Student: The target is an HNH endonuclease from Pseudomonadota, with this sequence: MANQITKHRKAAFDRQNGRCCYCGFLMWQDAAEPFAKSHRISVAQARPFQCTAEHLKARQDGGSDGPRNIAAACIRCNRTRHKGKKTPEPMQYQELVQKRLDRGGWVSLPAKTTLKRSNPPDLARLFEL

The starting design is an 88-residue minibinder: NKLEEYTDEEIKDELAFFVWLLKEAVEGADADSEDFQKKVYEFFEKESVEEAKKYIRSLAEYYEKNKKLSPEGKEIIEQVYKFLEKVQ

Here is the predicted structure of the unmutated complex.
């Protein structure tokens, strides 16, 4: 089960071109240090961009571990989405995250960074939502 | 050009995530990190934003006084203080 979740996360990471399904920033999978060096940020600044397995329907709500229910999300987005008893719907949460980013919050990056968000993936298309 | 203010809930979300970052950088990742994060969010949900600010400031000060800090740990503490100043 754990190996299958990791397999599905890696597949989702690839389908998403290495970008978080919510914030649209690139993520790292195995080591923060090369990612940090590549993007001219510190290791501390890279920590929020760790790739995690994102259950689109939360486990607490009966969501499966199957590949259609597992997206790739950075740890910043994943931890906040699953913080409470009610988990927001994926597309509503994507909109919330994008609004927070537009206001200059959610992540903090130095001006020199090459790390930039792209338009987030179309969750409905990629995961048939 | 109009600047949008953070709501109290948004501030508490940011502070809760900072608690996780700080704990992981100072104490390292462990099997309980996700459970710890949920407990912090649950605590902050019940508390005012001012209590959440006091909590993370106390945690940062505790780590500064009682732990040997890596460069990463020191940087996260500075990020915490900068955020607290920003949302003061």
């Amino acid at each position: 089960m754990a190996n299958q979740i990791t397999k599905h996360r890696k597949a989702a990471f690839d389908r998403q071109n290495g970008r978080c399904c919510y914030c649209g920033f690139l993520m790292w999978q195995d080591a923060a240090e090369p990612f940090a060096k590549s993007h001219r940020i510190s290791v501390a600044q890279a920590r929020p961009f760790q790739c995690t397995a994102e259950h689109l329907k939360a486990r607490q709500d009966g969501g499966s571990d199957g590949p259609r229910n597992i997206a790739a999300a950075c740890i910043r987005c994943n931890r906040t989405r699953h913080k409470g008893k009610k988990t927001p719907e994926p597309m509503q949460y994507q909109e919330l995250v994008q609004k927070r980013l537009d206001r200059g919050g959610w992540v903090s990056l130095p001006a020199k960074t090459t790390l930039k968000r792209s338009n987030p993936p179309d969750l409905a298309r990629l995961f048939e939502l | 050009n109009k600047l949008e203010e953070y709501t109290d809930e948004e501030i508490k979300d940011e502070l809760a995530f900072f608690v996780w970052l700080l704990k992981e950088a100072v104490e390292g990742a462990d099997a309980d990190s996700e459970d710890f994060q949920k407990k912090v969010y649950e605590f902050f949900e019940k508390e005012s934003v001012e209590e959440a600010k006091k909590y993370i400031r106390s945690l940062a000060e505790y780590y500064e006084k009682n732990k040997k800090l890596s460069p990463e740990g020191k940087e996260i503490i500075e990020q915490v203080y900068k955020f607290l100043e920003k949302v003061q």

How does it sit on the target?

Tutor: All the structures and shifts in binding here are computed, not measured. The binder's first helix lays Phe17 against target Pro48, Ile75 and Arg76, with Trp20 also meeting that isoleucine. Its acidic residues pair with target Arg76, Lys83, Arg100 and Arg103. The second helix reaches target Arg79, Thr80 and Lys83, and the fourth meets target Ser42, Ala44 and Arg47.

Student: What happens when the binder gets Glu4Asp, Leu21Ile, Glu75Ile and Gln79Leu?

Tutor: That variant is predicted to weaken binding. The shorter Asp4 loses the salt bridge to target Arg103, and isoleucine cannot keep Glu75's hydrogen bond to target Ser42. Binder Ile21 still touches target Arg47, and Leu79 finds target Ser108, but the polar losses may outweigh the gains.

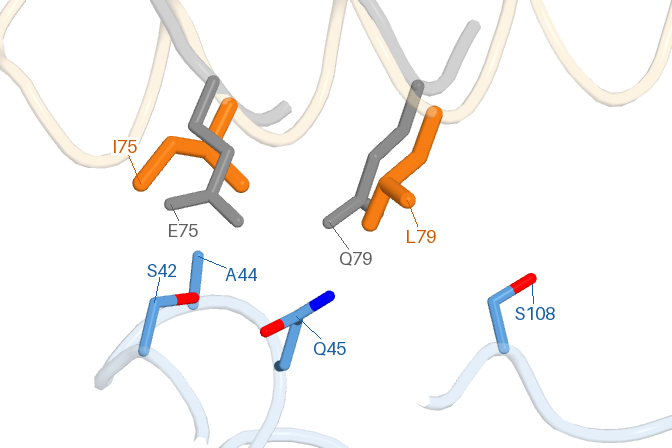
Binder changes Glu75Ile and Gln79Leu, old side chains gray and new ones orange, with target Ser42, Ala44, Gln45 and Ser108 in blue. Only one of the repeated predictions is pictured each time, with dashes for its possible hydrogen bonds; the text goes by what most predictions agree on, which may be fewer bonds.

Student: How about Phe17Ala with Glu72Arg, again from the start?

Tutor: The calculation strongly disfavors it, and finds no reliable placement for the binder. Alanine removes the ring that lies against target Pro48, Ile75 and Arg76, while arginine puts a like charge where Glu72 pairs with target Arg47. Either could be responsible.

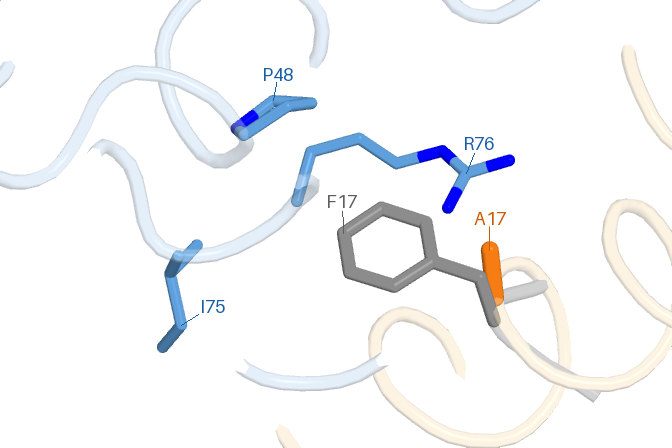
Phe17Ala, with the variant laid onto the earlier pose, beside target Pro48, Ile75 and Arg76.

Student: And Tyr6Glu with Asp32Gln?

Tutor: The predicted effect is positive, so this becomes the parent sequence. Binder Tyr6's contact with target Gly105 goes, and neither new residue holds a steady contact. Binder Glu72 now also rests against target Arg47, but the contacts don't clearly explain the gain.

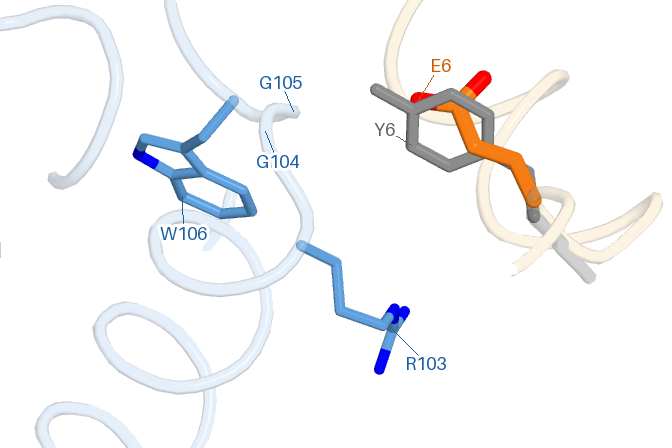
Tyr6Glu near target Arg103, Gly104, Gly105 and Trp106.

Student: What do Gln37Asn, Tyr41Met, Glu75Gln and Gln79His do to that parent sequence?

Tutor: They make a much poorer predicted binder. The shorter Asn37 only grazes target Arg79, Met41 has no hydroxyl to bond with target Thr80, and Gln75 loses the hydrogen bond to target Ser42. Binder His79 settles against target Ala44 and Gln45, apparently without making up the difference.

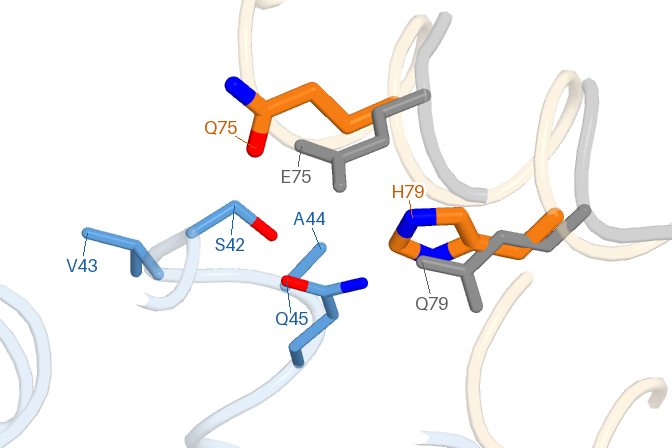
Glu75Gln and Gln79His with target Ser42, Val43, Ala44 and Gln45.

Student: What about Trp20Asp, Leu21Glu, Tyr41Asp and Gln79Glu?

Tutor: Together they are expected to hurt greatly. Binder Asp20 and Asp41 form salt bridges with target Arg79, but binder Glu34 loses its own. Also gone are the tryptophan's contact with target Ile75 and the tyrosine's hydrogen bond to target Thr80. Charge pairing seems a poor substitute for those large side chains.

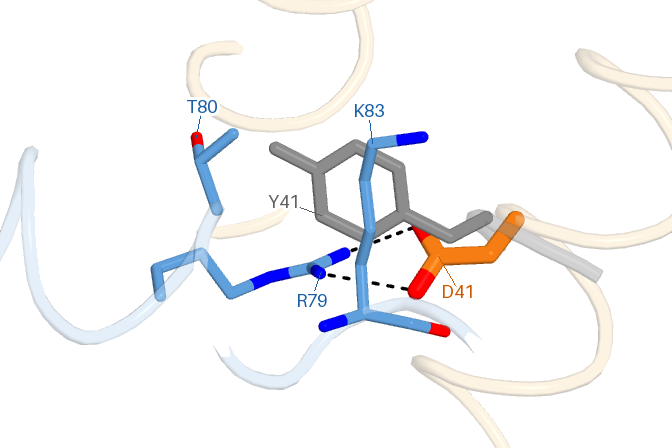
Tyr41Asp beside target Arg79, Thr80 and Lys83.

Student: Suppose the changes are Glu4Gln, Gln37Arg, Glu75Arg and Gln79Glu.

Tutor: The predicted effect is strongly negative, with the binder's position left uncertain. In the parent sequence, Gln37 lies against target Arg79 and Glu75 bonds to target Ser42. Arginines could bring repulsion at the former and break the bond at the latter, though that is only inference.

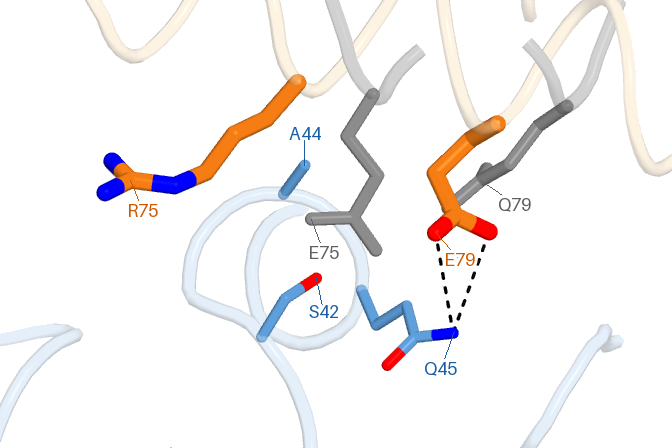
Glu75Arg and Gln79Glu with target Ser42, Ala44 and Gln45.

Student: How do Val19Ala, Gln37Tyr, Tyr41Asn and Val87Leu fare?

Tutor: They are predicted to strengthen binding, and all four are kept. Binder Tyr37 spans target Arg79 and Lys83 and hydrogen-bonds to the arginine's backbone. Binder Asn41 still meets Lys83 but gives up the bond to target Thr80, while binder Trp20 gains contact with Arg79. Positions 19 and 87 make no steady target contact. The new ring, lying along long basic side chains, plausibly contributes, but no variant isolates it.

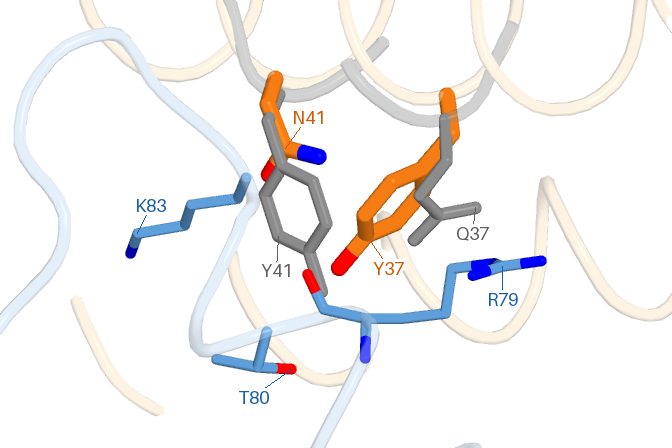
Gln37Tyr and Tyr41Asn beside target Arg79, Thr80 and Lys83.

Student: From there, what about Glu10Gln with Phe17Tyr?

Tutor: That pair is predicted to weaken binding sharply. Neutral Gln10 loses the salt bridges to target Arg100 and Arg103. Binder Tyr17 keeps target Pro48 and Arg76 but loses Ile75 and Arg79, perhaps because its hydroxyl fits poorly there. Binder Tyr37's hydrogen bond also moves from the Arg79 backbone to target Thr80.

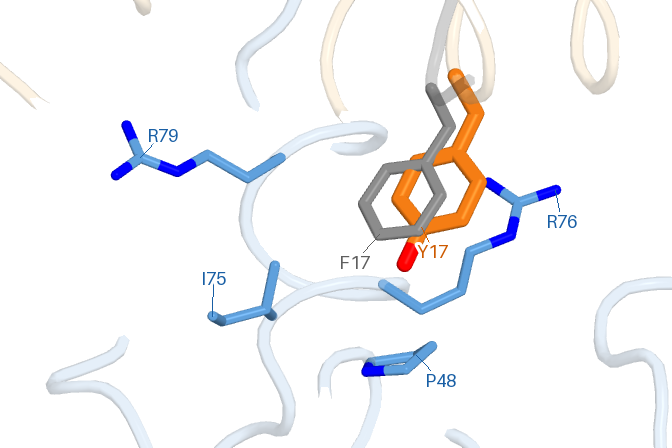
Phe17Tyr among target Pro48, Ile75, Arg76 and Arg79.

Student: And Asn41Phe with Glu75Gln?

Tutor: It is heavily disfavored by the calculation. Binder Phe41 touches target Lys83, as asparagine does, but Gln75 merely brushes target Ser42, Val43 and Ala44. Glutamine again fails to keep the serine hydrogen bond, suggesting that a charged carboxylate is the better acceptor here.

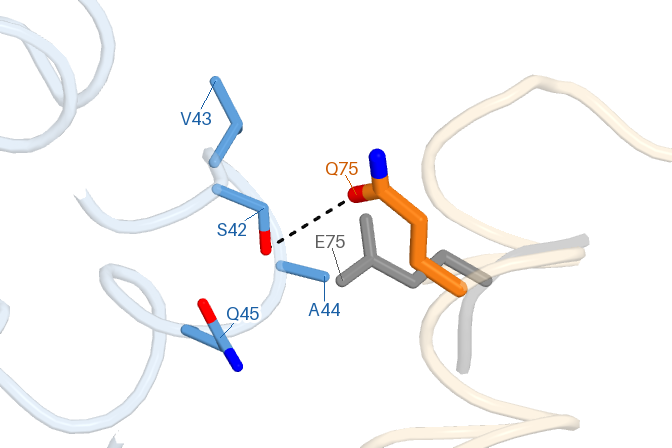
Glu75Gln with target Ser42, Val43, Ala44 and Gln45.

Student: What comes of Lys2Leu with Trp20Ser?

Tutor: A far poorer predicted binder. Binder Lys2 hardly reaches the target to begin with, whereas Trp20 covers target Ile75 and Arg79. Serine only skims the arginine, so losing the broad indole surface is the likelier cause.

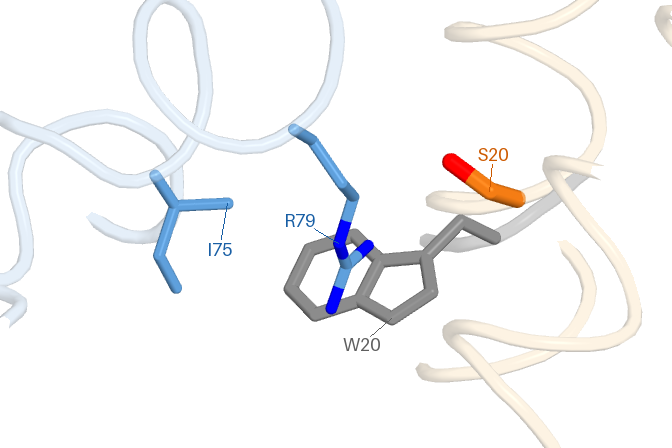
Trp20Ser beside target Ile75 and Arg79.

Student: And if Lys2Leu comes with Trp20Glu instead?

Tutor: That too is expected to hurt badly. Binder Glu20 lies along target Arg79 and forms a salt bridge with it, but leaves target Ile75. This suggests the site needs nonpolar bulk, although both variants share Lys2Leu and both lose binder Tyr37's bond to the Arg79 backbone.

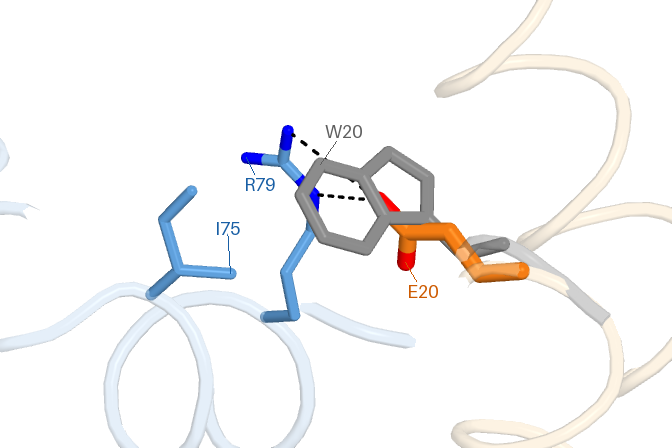
Trp20Glu beside target Ile75 and Arg79.

Student: What do Glu72Asn and Glu75Met do?

Tutor: Their predicted effect is large and negative. Binder Asn72 gains a hydrogen bond to the backbone of target Ala44 but gives up the salt bridge with target Arg47. Binder Met75 touches target Ser42 without hydrogen-bonding to it. This patch appears to suit the glutamates better.

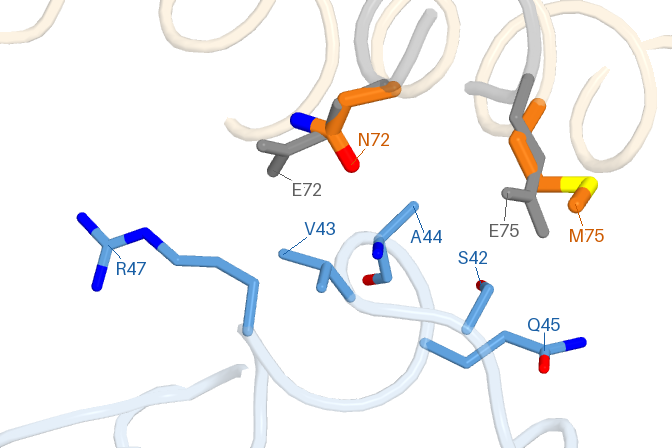
Glu72Asn and Glu75Met with target Ser42, Ala44 and Arg47.

Student: How about Gln79Leu with Val80Ala?

Tutor: The calculation favors this variant, and it becomes the parent sequence. Binder Leu79 only grazes target Ala44 and Gln45, as glutamine does, and position 80 has no steady contact either way. Elsewhere, binder Glu9 gains a salt bridge with target Lys83, while Glu10 loses one with target Arg100. That exchange leaves the gain unexplained. Gln79Leu also appears in the disfavored first variant, so it guarantees nothing.

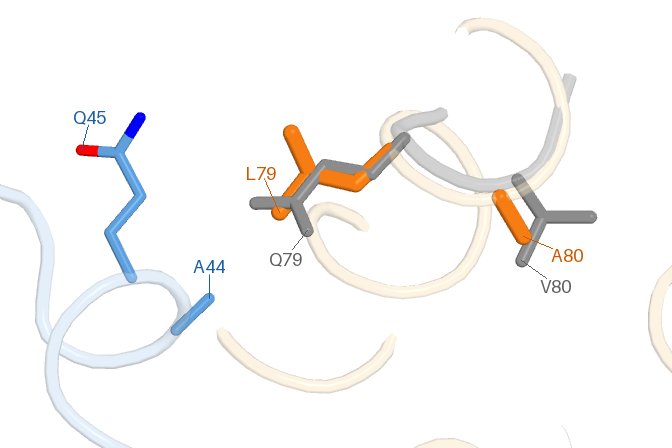
Gln79Leu and Val80Ala near target Ala44 and Gln45.

Student: What happens with Glu14Leu and Asn41Gln?

Tutor: Binding is predicted to weaken greatly. Leucine's side chain cannot make Glu14's hydrogen bond to the backbone of target Trp106. Binder Gln41 stays against target Lys83, but neighboring Tyr37 loses both that lysine and its bond to target Arg79, so either change could matter.

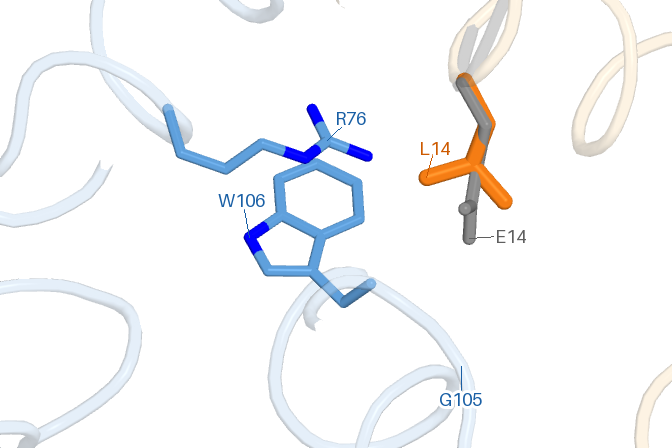
Glu14Leu with target Arg76, Gly105 and Trp106.

Student: And Trp20Glu, Leu21Asp, Asn41Asp and Phe43Lys?

Tutor: They are strongly disfavored by the calculation. The new acids form salt bridges with target Arg76, Arg79 and Lys83, while binder Lys43 makes no steady contact. However, the binder shifts, position 20 leaves target Ile75, and Phe17 leaves target Pro48. Again, added charge pairs seem unable to replace the nonpolar fit.

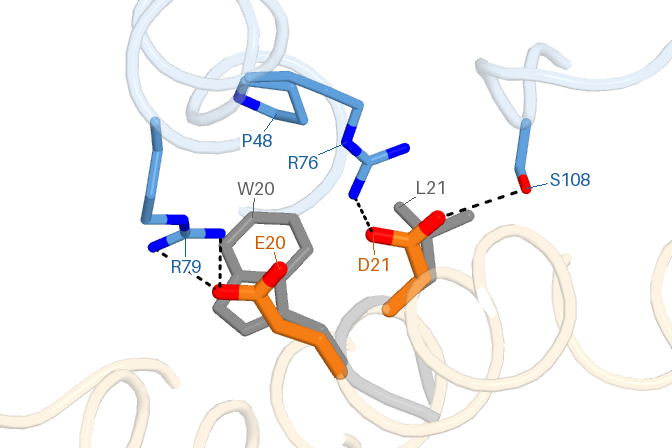
Trp20Glu and Leu21Asp, with the old binder laid onto the new pose, beside target Pro48, Arg76, Arg79 and Ser108.

Student: What about Glu10Lys with Phe17Gln?

Tutor: This is expected to hurt severely, and no dependable bound arrangement emerges. Lysine reverses the charge that pairs with target Arg103, and glutamine replaces the ring nestled among target Pro48, Ile75, Arg76 and Arg79. Both are plausible causes.

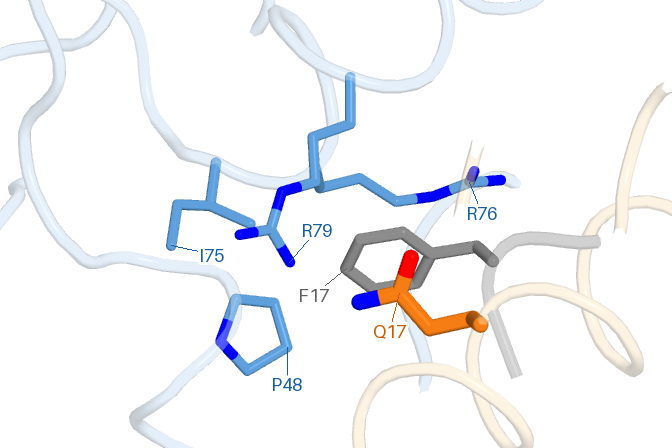
Phe17Gln with target Pro48, Ile75, Arg76 and Arg79.

Student: How do Tyr37Phe, Asn41Asp, Glu72Asp and Glu75Arg fare?

Tutor: They give a much poorer predicted binder. Without the hydroxyl, Phe37 loses the hydrogen bonds to target Arg79 and Thr80, and it also leaves target Lys83. Binder Arg75 loses the bond to target Ser42. Since Asp41 still touches Lys83 and Asp72 still pairs with target Arg47, the missing hydrogen bonds are the likelier explanation.

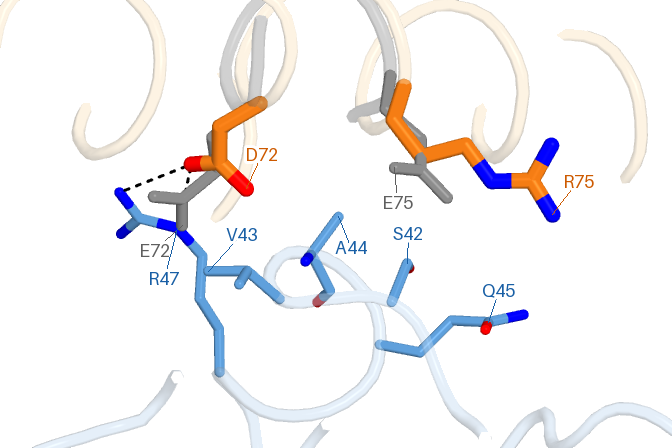
Glu72Asp and Glu75Arg with target Ser42, Ala44 and Arg47.

Student: Which design comes out best overall?

Tutor: The one carrying Tyr6Glu, Val19Ala, Asp32Gln, Gln37Tyr, Tyr41Asn, Gln79Leu, Val80Ala and Val87Leu. It is a far better predicted binder than the start, with a confidently modelled interface. Its sequence is: NKLEEETDEEIKDELAFFAWLLKEAVEGADAQSEDFYKKVNEFFEKESVEEAKKYIRSLAEYYEKNKKLSPEGKEIIELAYKFLEKLQ

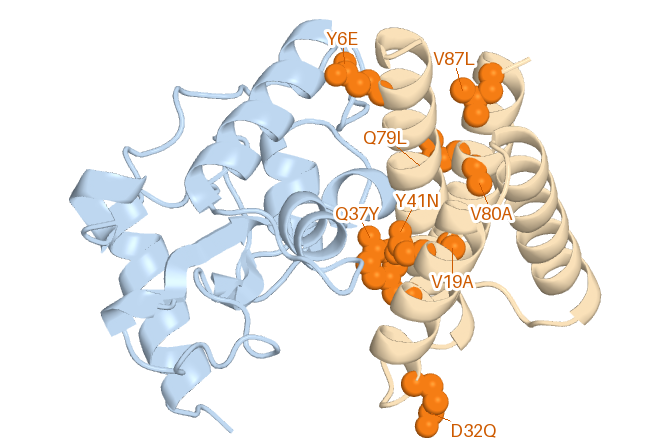
The whole final complex, target pale blue and binder pale orange, with side chains that differ from the start as orange spheres.

Student: So what does this target want from a binder?

Tutor: The predictions favor an aromatic center: binder Phe17 and Trp20 against the surface formed by target Pro48, Ile75, Arg76 and Arg79, and binder Tyr37 offering both a ring and a hydroxyl near target Arg79, Thr80 and Lys83.

Around it, they favor acids with specific partners. Binder Glu9, Glu10 and Asp13 face target Lys83, Arg100 and Arg103. Binder Glu14 bonds to the backbone of target Trp106, Glu72 pairs with target Arg47, and Glu75 bonds to target Ser42.

They disfavor variants that replace those aromatics with small or polar residues, even when salt bridges are gained, and variants that neutralize or reverse the acids at binder positions 10, 14, 72 and 75. Because the changes always come in groups, each single-position preference remains an inference.